The target is a bacterial DUF1801 domain-containing protein.

Target sequence: MQYEAKTVREYIDLLPEDRRPVIDRLRQIISANLPDGFEEQIAYGMISFSVPLSRYPAGYHAKKGEPLPFISLASQKNHVALYHMALYSEISSGVSPEGSTDGSSQGSTQGSPQGSILNWFSEEYQKRLLAKPDIGKSCIRFKNISSIPYDLIGELCRMITVDEYISIYKKALEGSR

Starting minibinder: GINPEEIMKILEEELRKIAPELSEEEFKEKLDEAFKNVFMVFAFKPMNREEVIKMIRELIIDVLAN

Backbone model:
């Protein structure tokens, strides 16, 4: 659609001058902090960090033959977007710390599921930046490029291994009704 | 399921319906953003045609608000 770039370098070179250093820095932080096994590519007009087909041959169900994307980075007109495919997933392996009594967190009605990556990110973001993060349906938006929390994004990138992400993805596909 | 080319056509049609006032440049920018958002949601959503169209409309509204 709007992917005139075939390489990450080409993508960055096409950006407005104020976006180039921001995207390049985010790219480097993501690359340095992601666990082994994710690979950088250009996909869908974005810089994408994906599970290679050698690790997950089934790939992305929405586009046959393509690697499964995990984290993607895009410069949009009014913001920088960070897509994280597991954002609404739980951090822990099925034991909820917030299920303090009955082992279940169904009693909470206060927004995002407790123990989710999104909930953790939002709490840390608010502590560090004293503002709410801008969360879309599938992405985190950064409208003020001078206040991007690079260290927190690095921490986000370290949270899930390739094998954990594959498991999360497969479970979500099975759980659809 | 629905293939990517069909998704792009539906997305284009729905964006034109919801926001007919956009200039050509604005339309292209919003269409590109909406496509990225739609593509990143399909991993965890039902895939029949009616469900896809509903999800596309919701994502367009979110894109237009931001």
């Amino acid at each position: 659609m709007q992917y005139e770039a075939k390489t990450v370098r080409e993508y960055i070179d096409l950006l407005p001058e104020d976006r180039r250093p921001v995207i390049d820095r985010l790219r480097q932080i993501i690359s340095a902090n992601l666990p082994d096994g994710f690979e950088e590519q250009i996909a869908y007009g974005m810089i994408s960090f994906s599970v290679p087909l050698s690790r997950y041959p089934a790939g992305y169900h929405a586009k046959k033959g393509e690697p499964l994307p995990f984290i993607s980075l895009a410069s949009q007109k009014n913001h920088v977007a960070l897509y994280h495919m597991a954002l609404y997933s739980e951090i822990s392996s099925g034991v909820s710390p917030e299920g303090s009594t009955d082992g279940s967190s169904q009693g909470s009605t206060q927004g995002s599921p407790q123990g989710s990556i999104l909930n953790w990110f939002s709490e840390e973001y608010q502590k560090r930046l004293l503002a709410k993060p801008d969360i879309g349906k599938s992405c985190i938006r950064f409208k003020n490029i001078s206040s991007i929390p690079y260290d927190l994004i690095g921490e986000l990138c370290r949270m899930i291994t390739v094998d954990e992400y594959i498991s999360i993805y497969k479970k979500a596909l099975e759980g659809s009704r | 399921g629905i293939n990517p080319e069909e998704i792009m056509k539906i997305l284009e049609e729905e964006l034109r319906k919801i926001a007919p006032e956009l200039s050509e440049e604005e339309f292209k920018e919003k269409l590109d953003e909406a496509f990225k958002n739609v593509f990143m949601v399909f991993a965890f959503k039902p895939m029949n045609r009616e469900e896809v169209i509903k999800m596309i409309r919701e994502l367009i509204i979110d894109v237009l608000a931001n």

All structures and binding outcomes here are computed predictions; none has been measured.

## Step 1: positions 4 and 39

With P4I+F39Y, the binder's predicted hold on the target is far tighter. In helix 1, I4 packs against target A62 and K63, which proline only grazed. In helix 2, Y39 keeps the ring contacts with target Y44 and Y60, and its hydroxyl adds a hydrogen bond to target E66. Either change could account for the gain, and both go forward in the new incumbent.

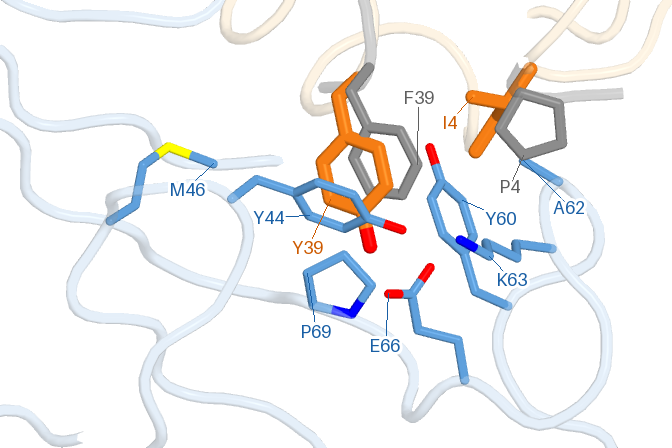
F39Y and P4I near target Y44, Y60, A62, K63 and E66, with old side chains gray, new ones orange and target residues blue. Only one of the repeated predictions is pictured each time, with dashes for its possible hydrogen bonds; a bond that most other predictions lack is treated as absent in the text.

## Step 2: positions 44 and 62

The modelled consequence of F44N+D62E is roughly unchanged binding. On helix 2, N44 trades a marginal contact with target Y169 for packing against target M85. On helix 3, E62 retains the salt bridge to target R141, suggesting that either acid can serve. The incumbent stays.

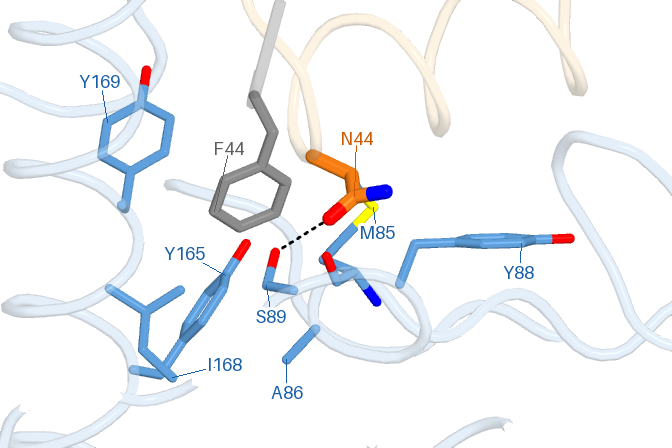
F44N beside target M85, Y88 and Y169.

## Step 3: positions 33, 39 and 46

Computationally, E33L+Y39K+P46I binds far less favorably than the incumbent and is dropped. The changes remove a hydrogen-bond partner for target H79, the ring against target Y44 and Y60, and a loop proline touching target S176. The variant cannot be placed reliably on the target, so there are no new contacts to interpret.

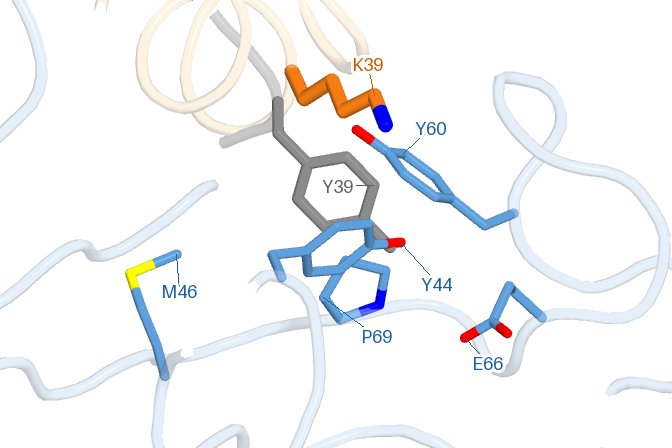
Y39K with target Y44, Y60 and E66.

## Step 4: positions 33, 36 and 41

E33S+K36L+V41W, all in helix 2, loosens the predicted hold. S33 hydrogen-bonds to target Q76 but gives up target H79, while W41 leans on target K137 and S138. Leucine cannot reproduce K36's hydrogen bond to the backbone of target Y44, and it loses target G45 and A74. Those losses may outweigh the added packing. Nothing is kept.

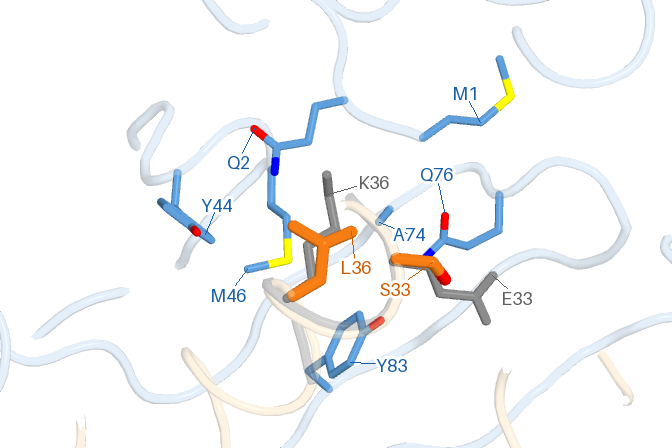
K36L and E33S among target Y44, M46, Q76 and Y83.

## Step 5: position 44

F44A is predicted to strengthen binding and joins the incumbent. The phenyl ring only skimmed target Y169, and alanine has just faint contact with target M85, S89 and A172. Nearby, binder N37 gains a hydrogen bond to target S138, and the backbone of binder F42 gains one to target H61. Shedding an underused ring may let helix 2 settle better.

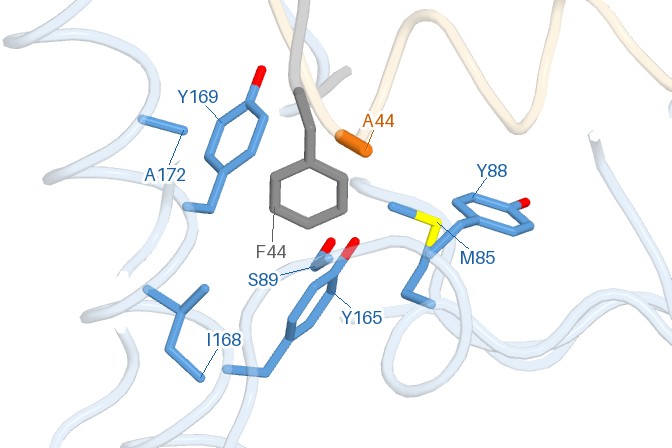
F44A facing target M85, S89, Y169 and A172.

## Step 6: positions 33 and 44

In the model, E33N+A44H compares very unfavorably with the incumbent and is set aside. N33 adds a hydrogen bond to target Q76, and H44 hardly reaches target A172. Elsewhere, binder E29 loses its salt bridge to target K77, and binder N37 its hydrogen bond to target Y83. The cost may therefore be indirect.

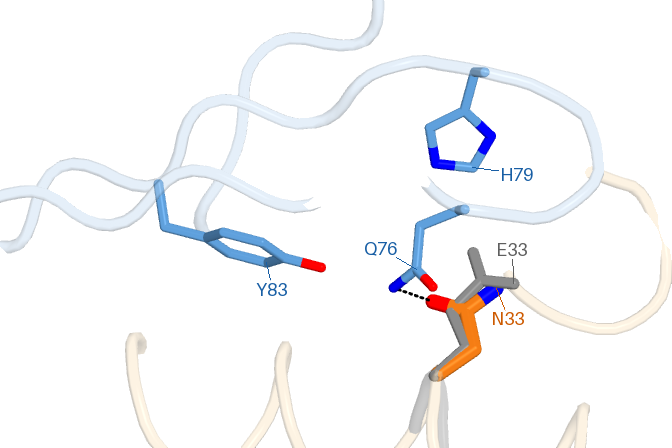
E33N near target Q76, H79 and Y83.

## Step 7: positions 42, 44 and 46

With F42L+A44H+P46L, the expected hold is much looser. Binder residue 42 leaves target H61 and A62 for M85, Y169 and A172, losing its backbone hydrogen bond, while H44 ends up near target Y60 and H61. Of the proline's partners, L46 keeps only target L173. The end of helix 2 appears to sit differently, and the incumbent stands.

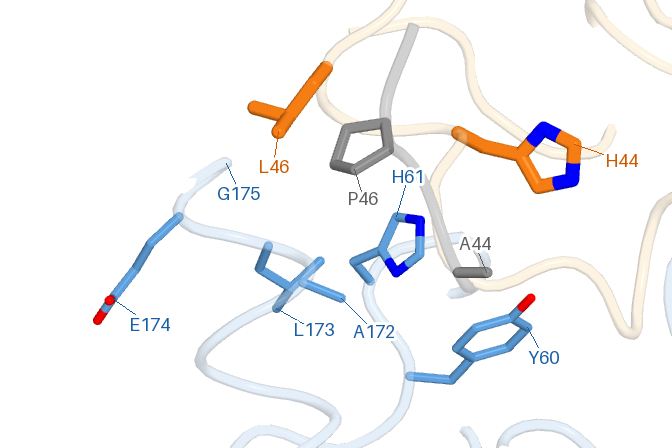
P46L and A44H near target Y60, H61 and L173, with the old binder overlaid on the new pose.

## Step 8: positions 35 and 45

The computed consequence of F35G+K45F is weaker binding, so the pair is not kept. Glycine strips away the helix 2 ring that lay against target M1 and Y44. Binder loop residue 45 has no lasting target contact as either lysine or phenylalanine. The lost packing is the visible difference, but this step cannot separate the two changes.

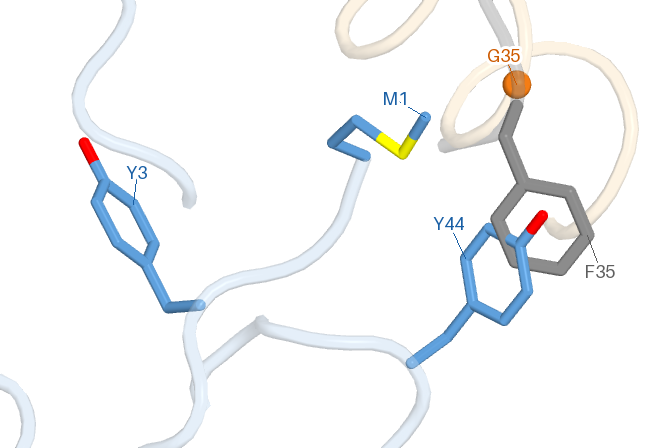
F35G beside target M1, Y3 and Y44.

## Step 9: positions 40 and 46

Computationally, M40I+P46L binds much less favorably and is discarded. M40 reaches from helix 2 into a largely hydrophobic patch formed by target M46, P69, I71, S72, Y83 and M85. The shorter, branched isoleucine misses P69, I71 and S72. L46 also forfeits the proline's packing against target H61, A172 and L173. Both losses plausibly contribute.

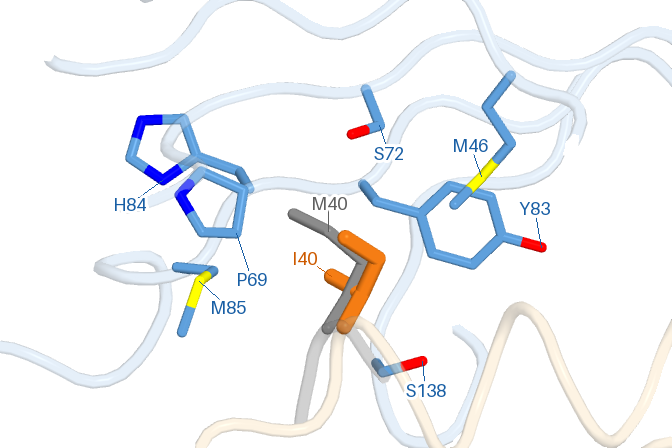
M40I among target M46, P69, S72, Y83 and M85.

## Step 10: positions 8 and 42

M8F+F42I leaves the predicted grip far looser. In helix 1, F8 still touches target M1, and I42 keeps the backbone hydrogen bond to target H61. Binder K36 and N37 lose hydrogen bonds to target Y44 and S138, but the contacts do not explain so large a drop. The incumbent remains.

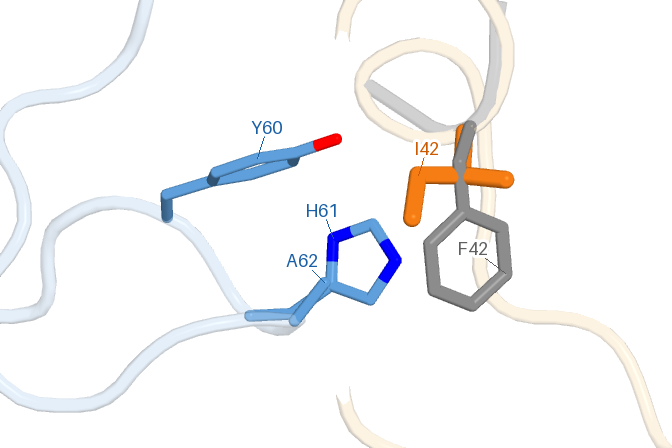
F42I next to target Y60, H61 and A62.

## Step 11: position 42

F42S alone is predicted to leave binding about the same. Serine gives up the ring's packing against target H61 and A62 but preserves the backbone hydrogen bond to H61, which suggests the ring is dispensable. The incumbent keeps F42.

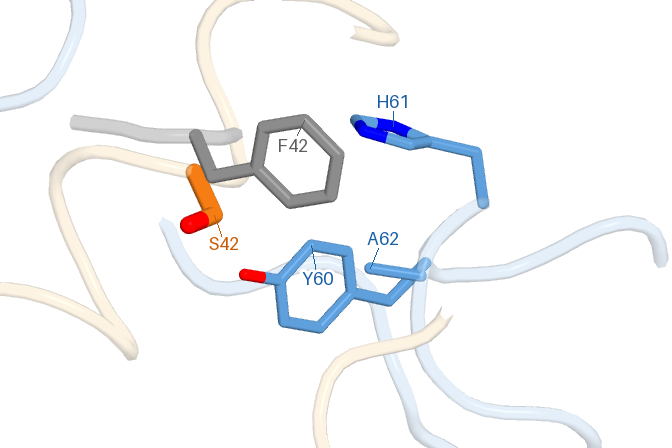
F42S beside target Y60, H61 and A62.

## Step 12: position 43

In the model, the binder carrying A43L binds less favorably than the incumbent. This helix 2 alanine nestles against target Y60, P69 and M85, with its backbone hydrogen-bonded to Y60. Leucine loses all of that and merely brushes target H61, probably because it is too large for the space. Alanine stays.

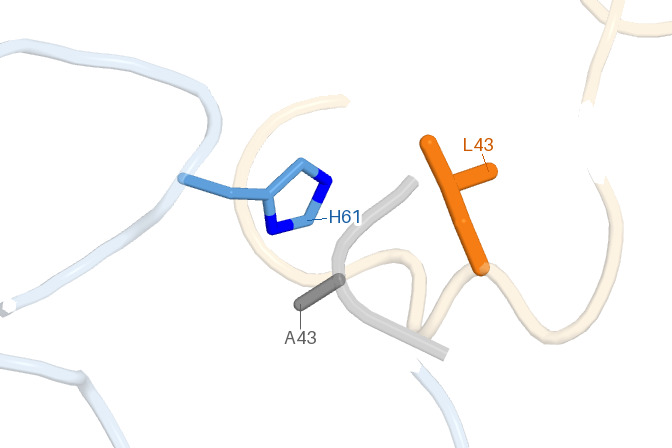
A43L near target H61, with the old binder overlaid on the new pose.

## Step 13: positions 2, 35 and 42

I2L+F35G+F42S tightens the predicted hold, and all three changes enter the incumbent. L2, in the N-terminal loop, grazes target A62 as isoleucine did. G35 and S42 both shed aromatic packing, while binder M8 now meets target Y44 and the backbone of binder K45 hydrogen-bonds to target H61. That bond may help, though no single change can take the credit. Since G35 is tolerated here, K45F becomes more suspect in step 8.

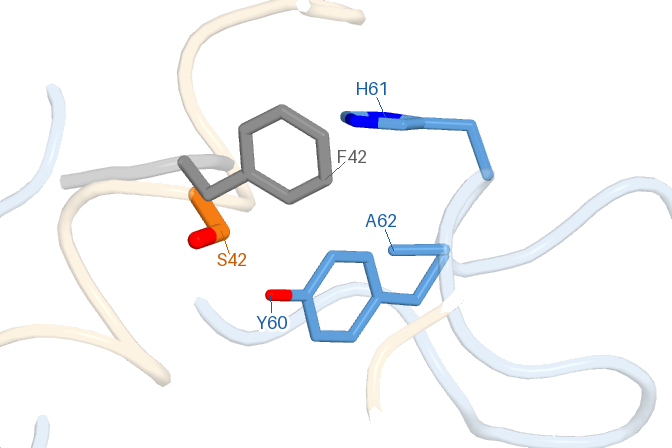
F42S with target Y60, H61 and A62.

## Step 14: positions 3 and 45

The expected consequence of N3E+K45F is greatly weakened binding, and neither loop change is kept. E3 stays peripheral, near target A62 and K64. F45 lacks K45's backbone hydrogen bond to target H61, and binder P46 loses H61 too. Phenylalanine may disturb this loop, which would fit step 8, although K45F is not tested alone.

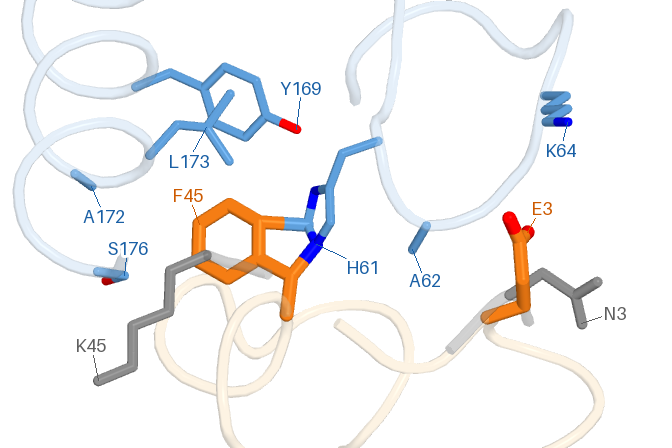
K45F and N3E near target H61, A62, K64 and A172.

## Step 15: positions 36, 42 and 62

Computationally, K36P+S42V+D62E binds far less favorably and is dropped. P36 loses the lysine's contacts with target Y44, G45 and A74, and proline may distort helix 2. V42 loses the backbone hydrogen bond to target H61. E62 still pairs with target R141 but lets go of target K137. Given its tolerance in step 2, D62E seems the least likely culprit.

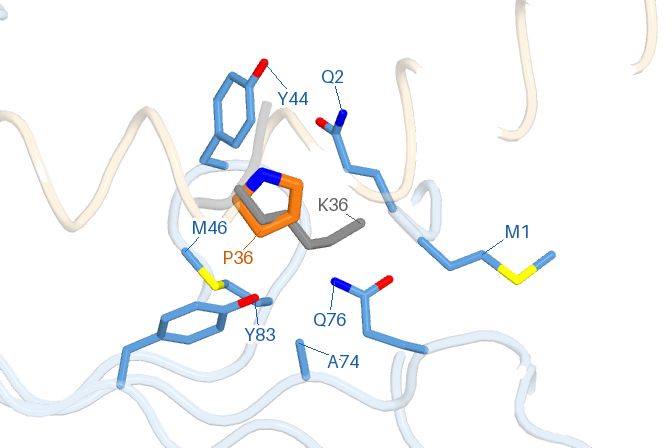
K36P among target Y44, M46, A74 and Y83.

## The resulting design

The best design comes from step 13. It carries I2L+P4I+F35G+F39Y+F42S+F44A and is predicted to bind far better than the start.

Final sequence: GLNIEEIMKILEEELRKIAPELSEEEFKEKLDEAGKNVYMVSAAKPMNREEVIKMIRELIIDVLAN

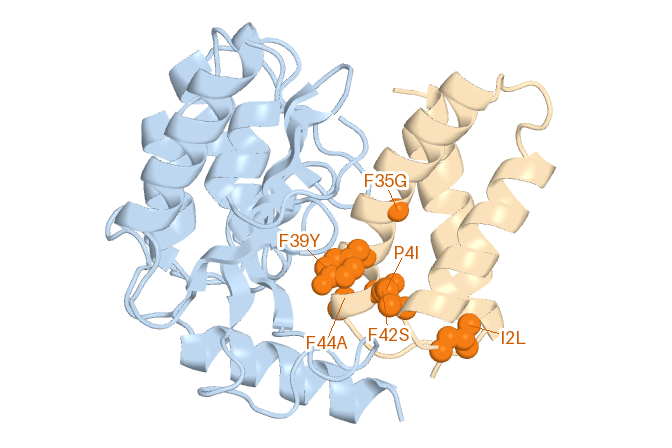
The final complex, with the target pale blue, the binder pale orange and side chains that differ from the start as orange spheres.

The predictions favor an interface built around binder helix 2. At its center are a tyrosine at 39, packing against target Y44 and Y60 and bonding to E66, and a long, flexible methionine at 40, reaching target P69 and S72. Lysine at 36 and asparagine at 37 lie alongside. Single changes support alanine over leucine at 43 and over phenylalanine at 44. Serine suffices at 42, where the backbone engages target H61.

Around that core, the favored binder has I4 against target A62 and K63, and K45 and P46 against target H61. Its acids at 29 and 62 pair with target K77 and R141, and E33 rests on target Q76.

The predictions disfavor bulk at binder position 43. Less certainly, because these changes came in combinations, they also disfavor replacing binder E33, K36, Y39, M40 or P46, and placing a branched aliphatic residue at 42, histidine at 44 or phenylalanine at 45.